Client: What is the target, and where is its site?

Consultant: It is an EF-hand domain-containing protein from Mortierellaceae fungi, possibly a single domain. The site spans several helices and adjoining loops, including the C-terminal tail.

Client: The target sequence is: MASNVTFTDKELKELTEKFTEFDTNKDGRIDVNELDKLVKSLGQSATKEELDFVLKAHDTNSDNGLDLNEFLSLMSSLRKA

The starting binder, a nanobody, is: QVQLVESGGGSVQAGGSLRLSCAASGYTLSDLDTGWFRQAPGKEREGVAALNSGGSSTYYADSVKGRFTVSLDNAKNTVYLQMNSLKPEDTALYYCAAHVFFLDSDGRFSYAYYWGQGTQVTVSA

This is the structural model for those sequences.
Amino acid sequence: MASNVTFTDKELKELTEKFTEFDTNKDGRIDVNELDKLVKSLGQSATKEELDFVLKAHDTNSDNGLDLNEFLSLMSSLRKA
Amino acid sequence: QVQLVESGGGSVQAGGSLRLSCAASGYTLSDLDTGWFRQAPGKEREGVAALNSGGSSTYYADSVKGRFTVSLDNAKNTVYLQMNSLKPEDTALYYCAAHVFFLDSDGRFSYAYYWGQGTQVTVSA
């Protein structure tokens, strides 16, 4: 499902760059290990259980990874801190 | 700060139904990814059902598909888990959880995950 949140052009560029940075094996997907690295890069931590559930909630084709659209869907819950 | 409080647990015979509630304070649940987890004695906690922000997409574990339904009541800021056709293997402590990623105006990401205290569900043969 495509994102319902409208990102600005700047936000889309930054999110796409982040996706590319963490897709370290360049297969066009972010897996649970790469998602763990993302969360840690934010100065946070998450259990494997939490990360797996995040992936499952947004992994619409059940391939154990998030493509760019699924990654944007995950980020569509973004609001200003 | 987000606080999540579960209720609606109890004891029921196999084949019965229960509805769990998770009321939130400190944030609007429709802006969060929310879900339900459970942990049976001696087992790892497992994800049961999830609802993405805005309520457009749901996920269910294979073991509960067709029997459990997750939903959101925006007016009450409460997520529900309707559990039907309950089986003894559904016996567990059930937790509500919510998470969110933030992207601020400087392009910095932030992540938060919130848990409730749990509510016990016991299904007898």
């Amino acid at each position: 499902m495509a994102s319902n949140v409208t990102f600005t052009d700047k936000e889309l560029k930054e999110l796409t760059e982040k996706f590319t940075e963490f897709d370290t094996n360049k297969d066009g997907r972010i897996d649970v290990n790469e998602l763990d690295k993302l969360v840690k890069s934010l100065g946070q931590s998450a259990t494997k259980e939490e990360l797996d559930f995040v992936l499952k909630a947004h992994d619409t084709n059940s391939d154990n990874g998030l493509d760019l659209n699924e990654f944007l869907s995950l980020m569509s819950s973004l609001r200003k801190a | 700060q987000v606080q999540l409080v579960e209720s609606g647990g109890g004891s029921v015979q196999a084949g019965g139904s229960l509805r769990l509630s998770c009321a939130a304070s400190g944030y609007t649940l429709s802006d969060l990814d929310t879900g339900w987890f459970r942990q049976a004695p001696g087992k790892e906690r497992e994800g049961v059902a999830a609802l993405n922000s805005g309520g457009s997409s749901t996920y269910y574990a294979d073991s509960v598909k067709g029997r459990f339904t997750v939903s959101l009541d925006n007016a009450k800021n409460t997520v529900y888990l309707q559990m039907n056709s309950l089986k003894p293997e559904d016996t567990a402590l059930y937790y509500c959880a919510a998470h969110v990623f933030f992207l601020d105006s400087d392009g910095r990401f932030s992540y938060a995950y919130y848990w409730g205290q749990g509510t016990q569900v016991t299904v007898s043969a």

Consultant: I number each chain sequentially, without an antibody scheme, and every change is to the binder. All structures and outcomes here are computed, so real binding may differ.

Client: What does S53K+Y113N do?

Consultant: It scores above the start, which has no reliable modelled pose. K53 in CDR2 hydrogen-bonds to the backbone of target S73 and L74, while N113 in CDR3 hydrogen-bonds to target E50 and the S45 backbone. These polar links may help settle the pose, though neither change can be credited alone. Both are carried forward.

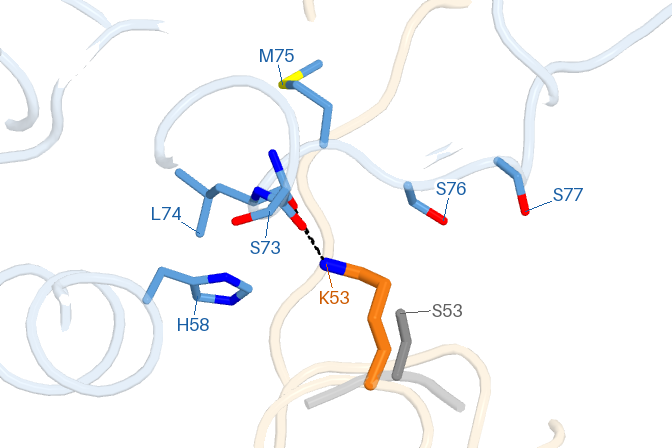
S53K beside target S73, L74 and S76, with the old side chain gray, the new one orange and target residues blue. Here and below, any dashes link polar atoms that lie close in one sampled model; some don't hold up in repeat predictions, and the text doesn't count them.

Client: And L103I+S105N, in CDR3?

Consultant: It scores level with the best design so far and is not kept. Isoleucine retains leucine's contact with target E11 and trades L15 for M75, plausibly an even hydrophobic exchange. Position 105 has no lasting contact either way.

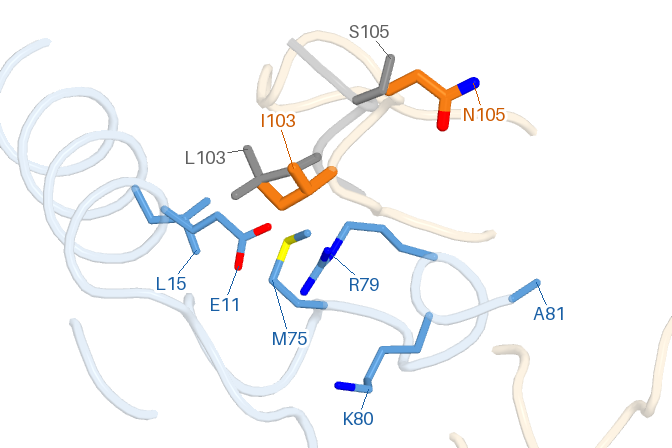
L103I+S105N near target E11, L15 and M75.

Client: What about L103I+S110L?

Consultant: Predicted binding is about the same, so neither stays. I103 adds target F7 and backbone hydrogen bonds with S76 and L78. In CDR3, S110 only grazes target L42, whereas L110 rests against L78. The extra contacts bring no clear gain.

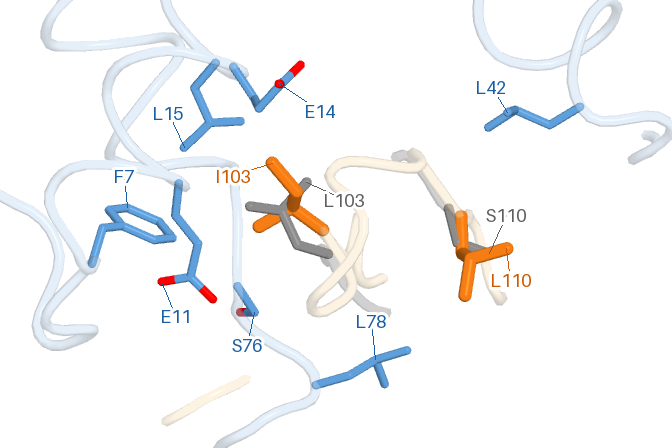
L103I+S110L with target F7, L42 and L78.

Client: How does S57D+F101E fare?

Consultant: It scores far below the best design so far, with no dependable pose, and is dropped. S57 in CDR2 had hydrogen-bonded to the target's A57 backbone, and F101 in CDR3 had nestled among target L35, V39, L74 and M75. A charge in that hydrophobic pocket is probably costly, though S57D may contribute.

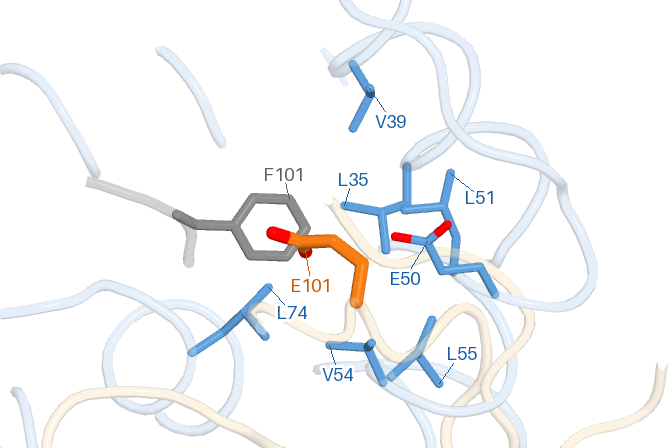
F101E laid onto the earlier design's pose, by target L35, V39 and L74.

Client: And S105D alone?

Consultant: The prediction hardly moves, and serine stays. Where it had no regular partner, aspartate just brushes target R79, apparently too lightly for the opposite charges to matter.

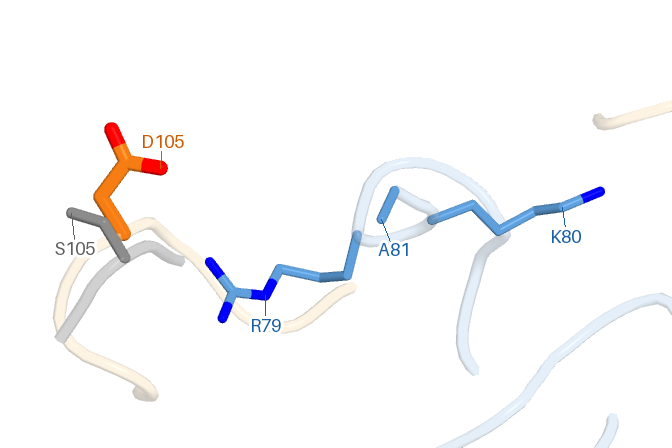
S105D near target R79, K80 and A81.

Client: What happens with L103D+Y111N?

Consultant: It is predicted to bind far more weakly, loses its defined pose and is discarded. L103 had touched target E11 and L15, while Y111 in CDR3 lay against V39, Q44 and L51 and hydrogen-bonded to E50. Small polar replacements probably give up that hydrophobic cover, and aspartate may also repel E11.

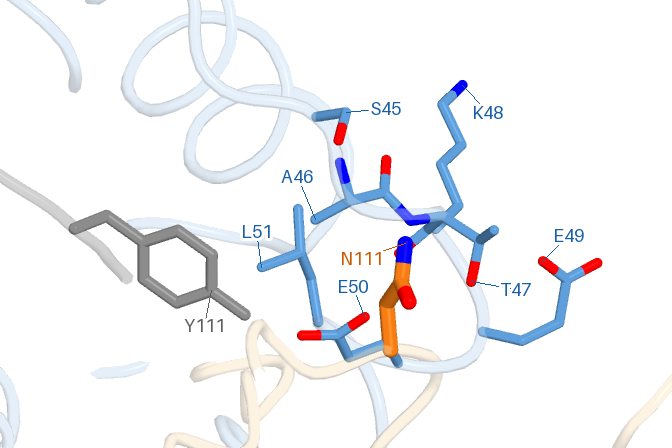
Y111N laid onto the earlier design's pose, near target A46, E50 and L51.

Client: And D33S+Y111F?

Consultant: This pair scores far above the best design so far, and both are carried forward. In CDR1, D33's hydrogen bond to target H58 gives way to a faint touch from serine. F111 lacks the hydroxyl that bonded to target E50 and sits against V39, Q44 and A46. Elsewhere in CDR1, Y27 gains a hydrogen bond to the target's L78 backbone, and D31 one to S76. The binder may be seating better against the tail, but the two changes cannot be separated.

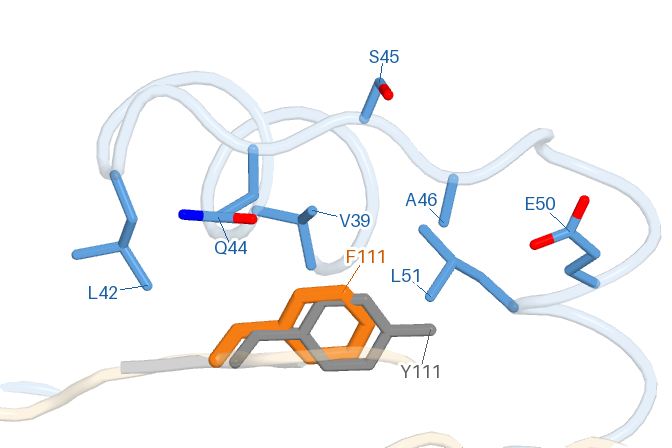
Y111F among target V39, Q44, A46 and E50.

Client: What of D31R+F102H?

Consultant: It falls far below the best design so far and is set aside. D31 hydrogen-bonds to target S76 and the S77 backbone, whereas the long, positive arginine merely skims S76 and L78. In CDR3, F102 lies against target L78 and K80, and the more polar histidine keeps only K80. Both probably loosen the hold on the tail.

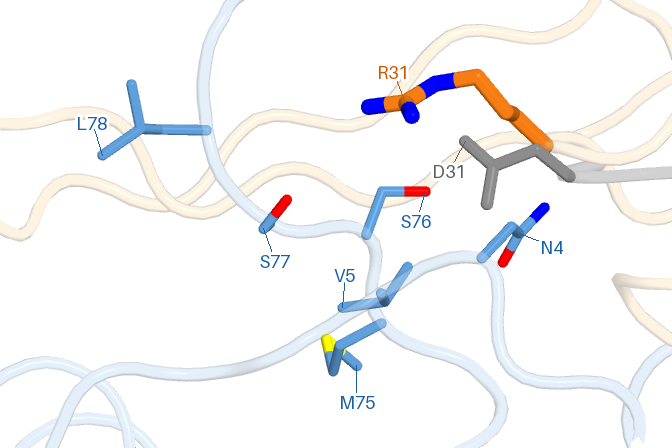
D31R beside target S76, S77 and L78.

Client: And F109L, in CDR3?

Consultant: It is predicted to bind more tightly and is carried forward. Leucine gives up phenylalanine's contact with target F71 but keeps L15, K18, L38, L42 and M75, and its backbone gains a hydrogen bond to E14. Binder L103 also reaches target F7. A smaller hydrophobic side chain seems to let the loop fit more snugly.

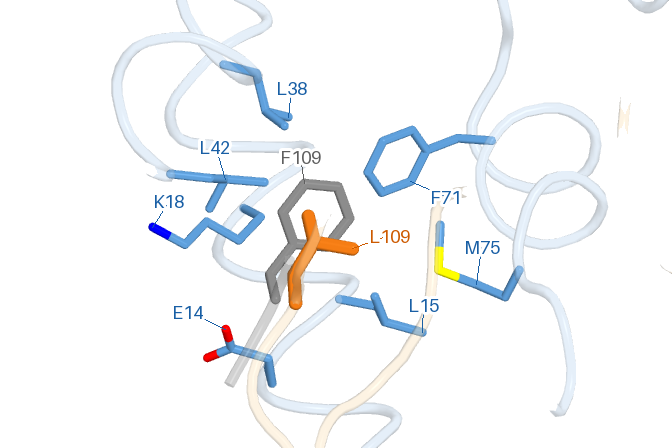
F109L among target E14, L15, L38, L42 and F71.

Client: What does F101A give?

Consultant: A design scoring far below the best so far, with no trustworthy pose, so F101 stays. Alanine cannot fill the space among target L35, V39, L74 and M75. As a lone change, it points to the ring as an anchor.

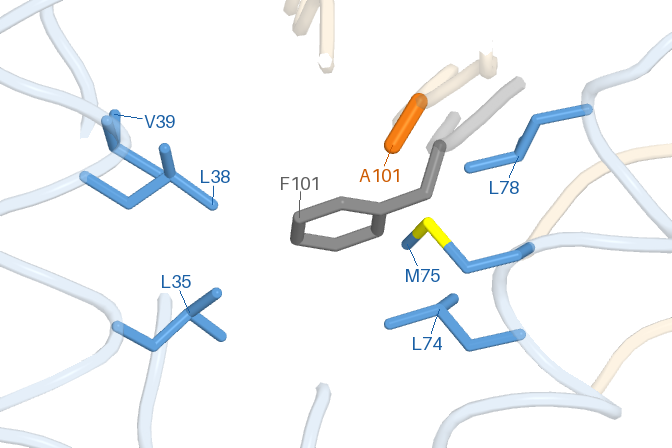
F101A facing target L35, V39, L74 and M75.

Client: And D31Y?

Consultant: Predicted binding is far weaker, so it is left behind. Tyrosine loses aspartate's hydrogen bonds to target S76 and S77 and only glances off L78. As with arginine, a bulky side chain seems unable to replace a short hydrogen-bond acceptor.

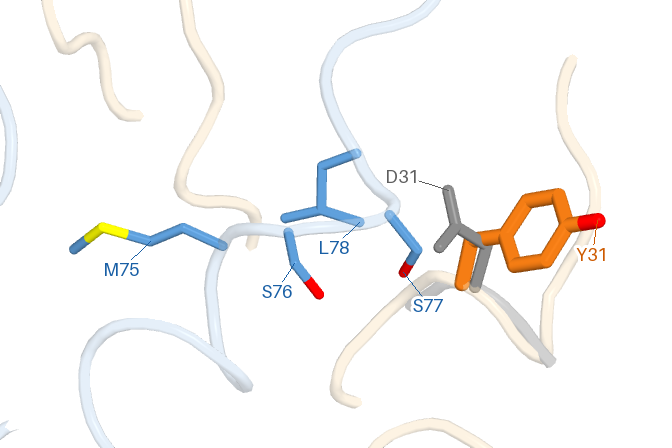
D31Y near target S76, S77 and L78.

Client: How about F102Y+S105D?

Consultant: It scores below the best design so far and is not adopted. Y102 leaves target L78 and K80 for slight contact with M75 and S76, and D105 loses serine's light touch on K80 and A81. Since S105D was neutral in an earlier design, the added hydroxyl is the likelier cause.

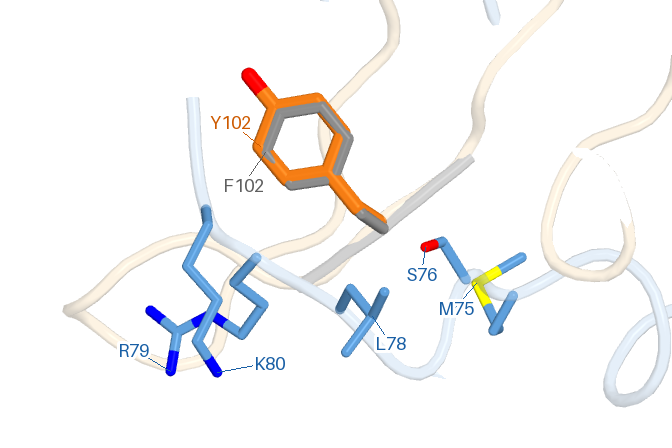
F102Y with target M75, S76, L78 and K80.

Client: And T58A+L103V?

Consultant: It is predicted to bind more weakly, and neither is kept. Binder position 58, in CDR2, has no persistent contact before or after. The shorter valine holds target L15 and gains a backbone hydrogen bond with S76 but loses F7 and E11, while binder L109 loses its bond to target E14. Reduced reach is plausibly responsible, though T58A could act indirectly.

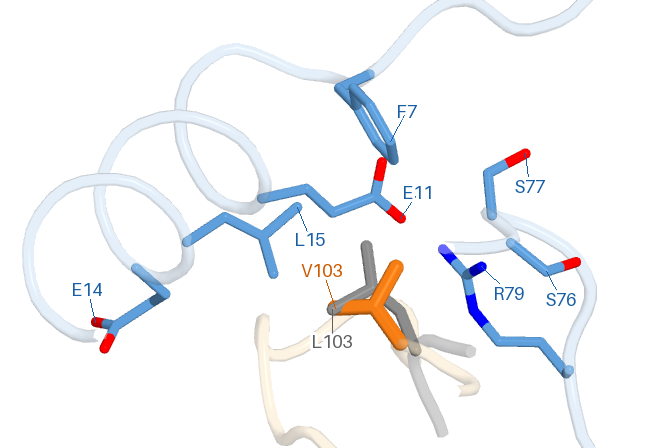
L103V near target F7, E11, L15 and S76.

Client: What does S57N do?

Consultant: It scores below the best design so far, so serine remains. Asparagine makes the same hydrogen bond to the target's A57 backbone. Binder F111 slips off target L51, but the contacts don't clearly explain the decline.

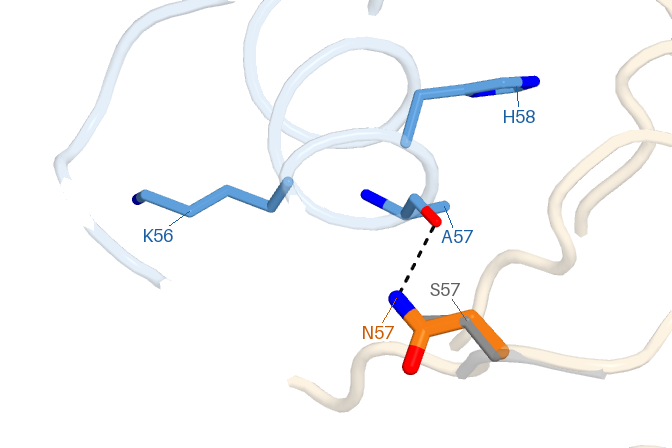
S57N by target K56, A57 and H58.

Client: And H99Y+S105D?

Consultant: The pair is predicted to bind far more weakly and is dropped. Y99 in CDR3 still touches target E50 and V54 but lacks histidine's hydrogen bond to E50, and D105 again has no stable partner. Binder D31 also loses target S76 and S77. The larger ring may displace the binder, although it is not tried alone.

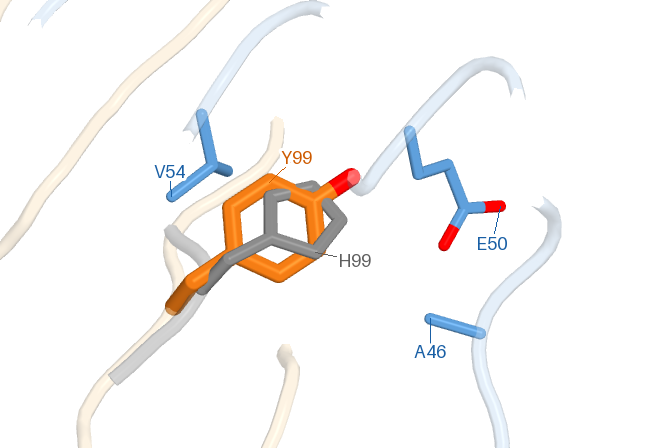
H99Y beside target A46, E50 and V54.

Client: What about F101W?

Consultant: It scores far below the best design so far and is not kept. Tryptophan retains the pocket's side-chain contacts and adds target L38, but the backbone hydrogen bond with S76 disappears. Binder Y27 and D31 also lose their bonds to target L78 and S76. The bigger ring probably pushes the binder and the tail out of register.

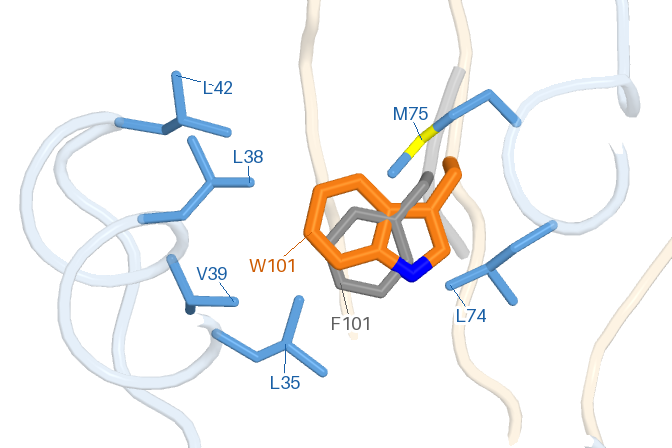
F101W among target L35, L38, V39, L74 and M75.

Client: Which design is best overall?

Consultant: The one from round nine, S53K+Y113N+D33S+Y111F+F109L, which scores far above the start and has a confidently predicted interface.

Its sequence is: QVQLVESGGGSVQAGGSLRLSCAASGYTLSDLSTGWFRQAPGKEREGVAALNKGGSSTYYADSVKGRFTVSLDNAKNTVYLQMNSLKPEDTALYYCAAHVFFLDSDGRLSFANYWGQGTQVTVSA

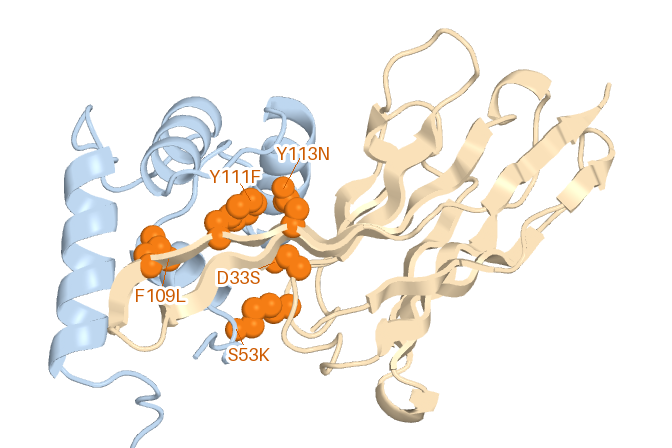
The final complex, with the target pale blue, the binder pale orange and side chains that differ from the start as orange spheres.

Client: So what does this target want from a binder?

Consultant: The predictions favor well-sized hydrophobic side chains in CDR3. That means phenylalanine at 101 for the target's L35, V39, L74 and M75 pocket, and leucine at 109 against target L15, L38 and L42. With less certainty, they favor phenylalanine at 102 and 111, and leucine or isoleucine at 103.

Around that core they favor specific hydrogen bonds: binder D31 and K53 to the target's C-terminal stretch, S57 to the target's A57 backbone, H99 to target E50, and N113 to the target's S45 backbone. Binder position 105 appears to contribute little.

They argue against shrinking, enlarging or charging F101, putting bulk at 31, lengthening S57, and probably making 102 or 103 more polar. An added contact can cost more than it brings if the hydrogen bonds to the target's tail are lost.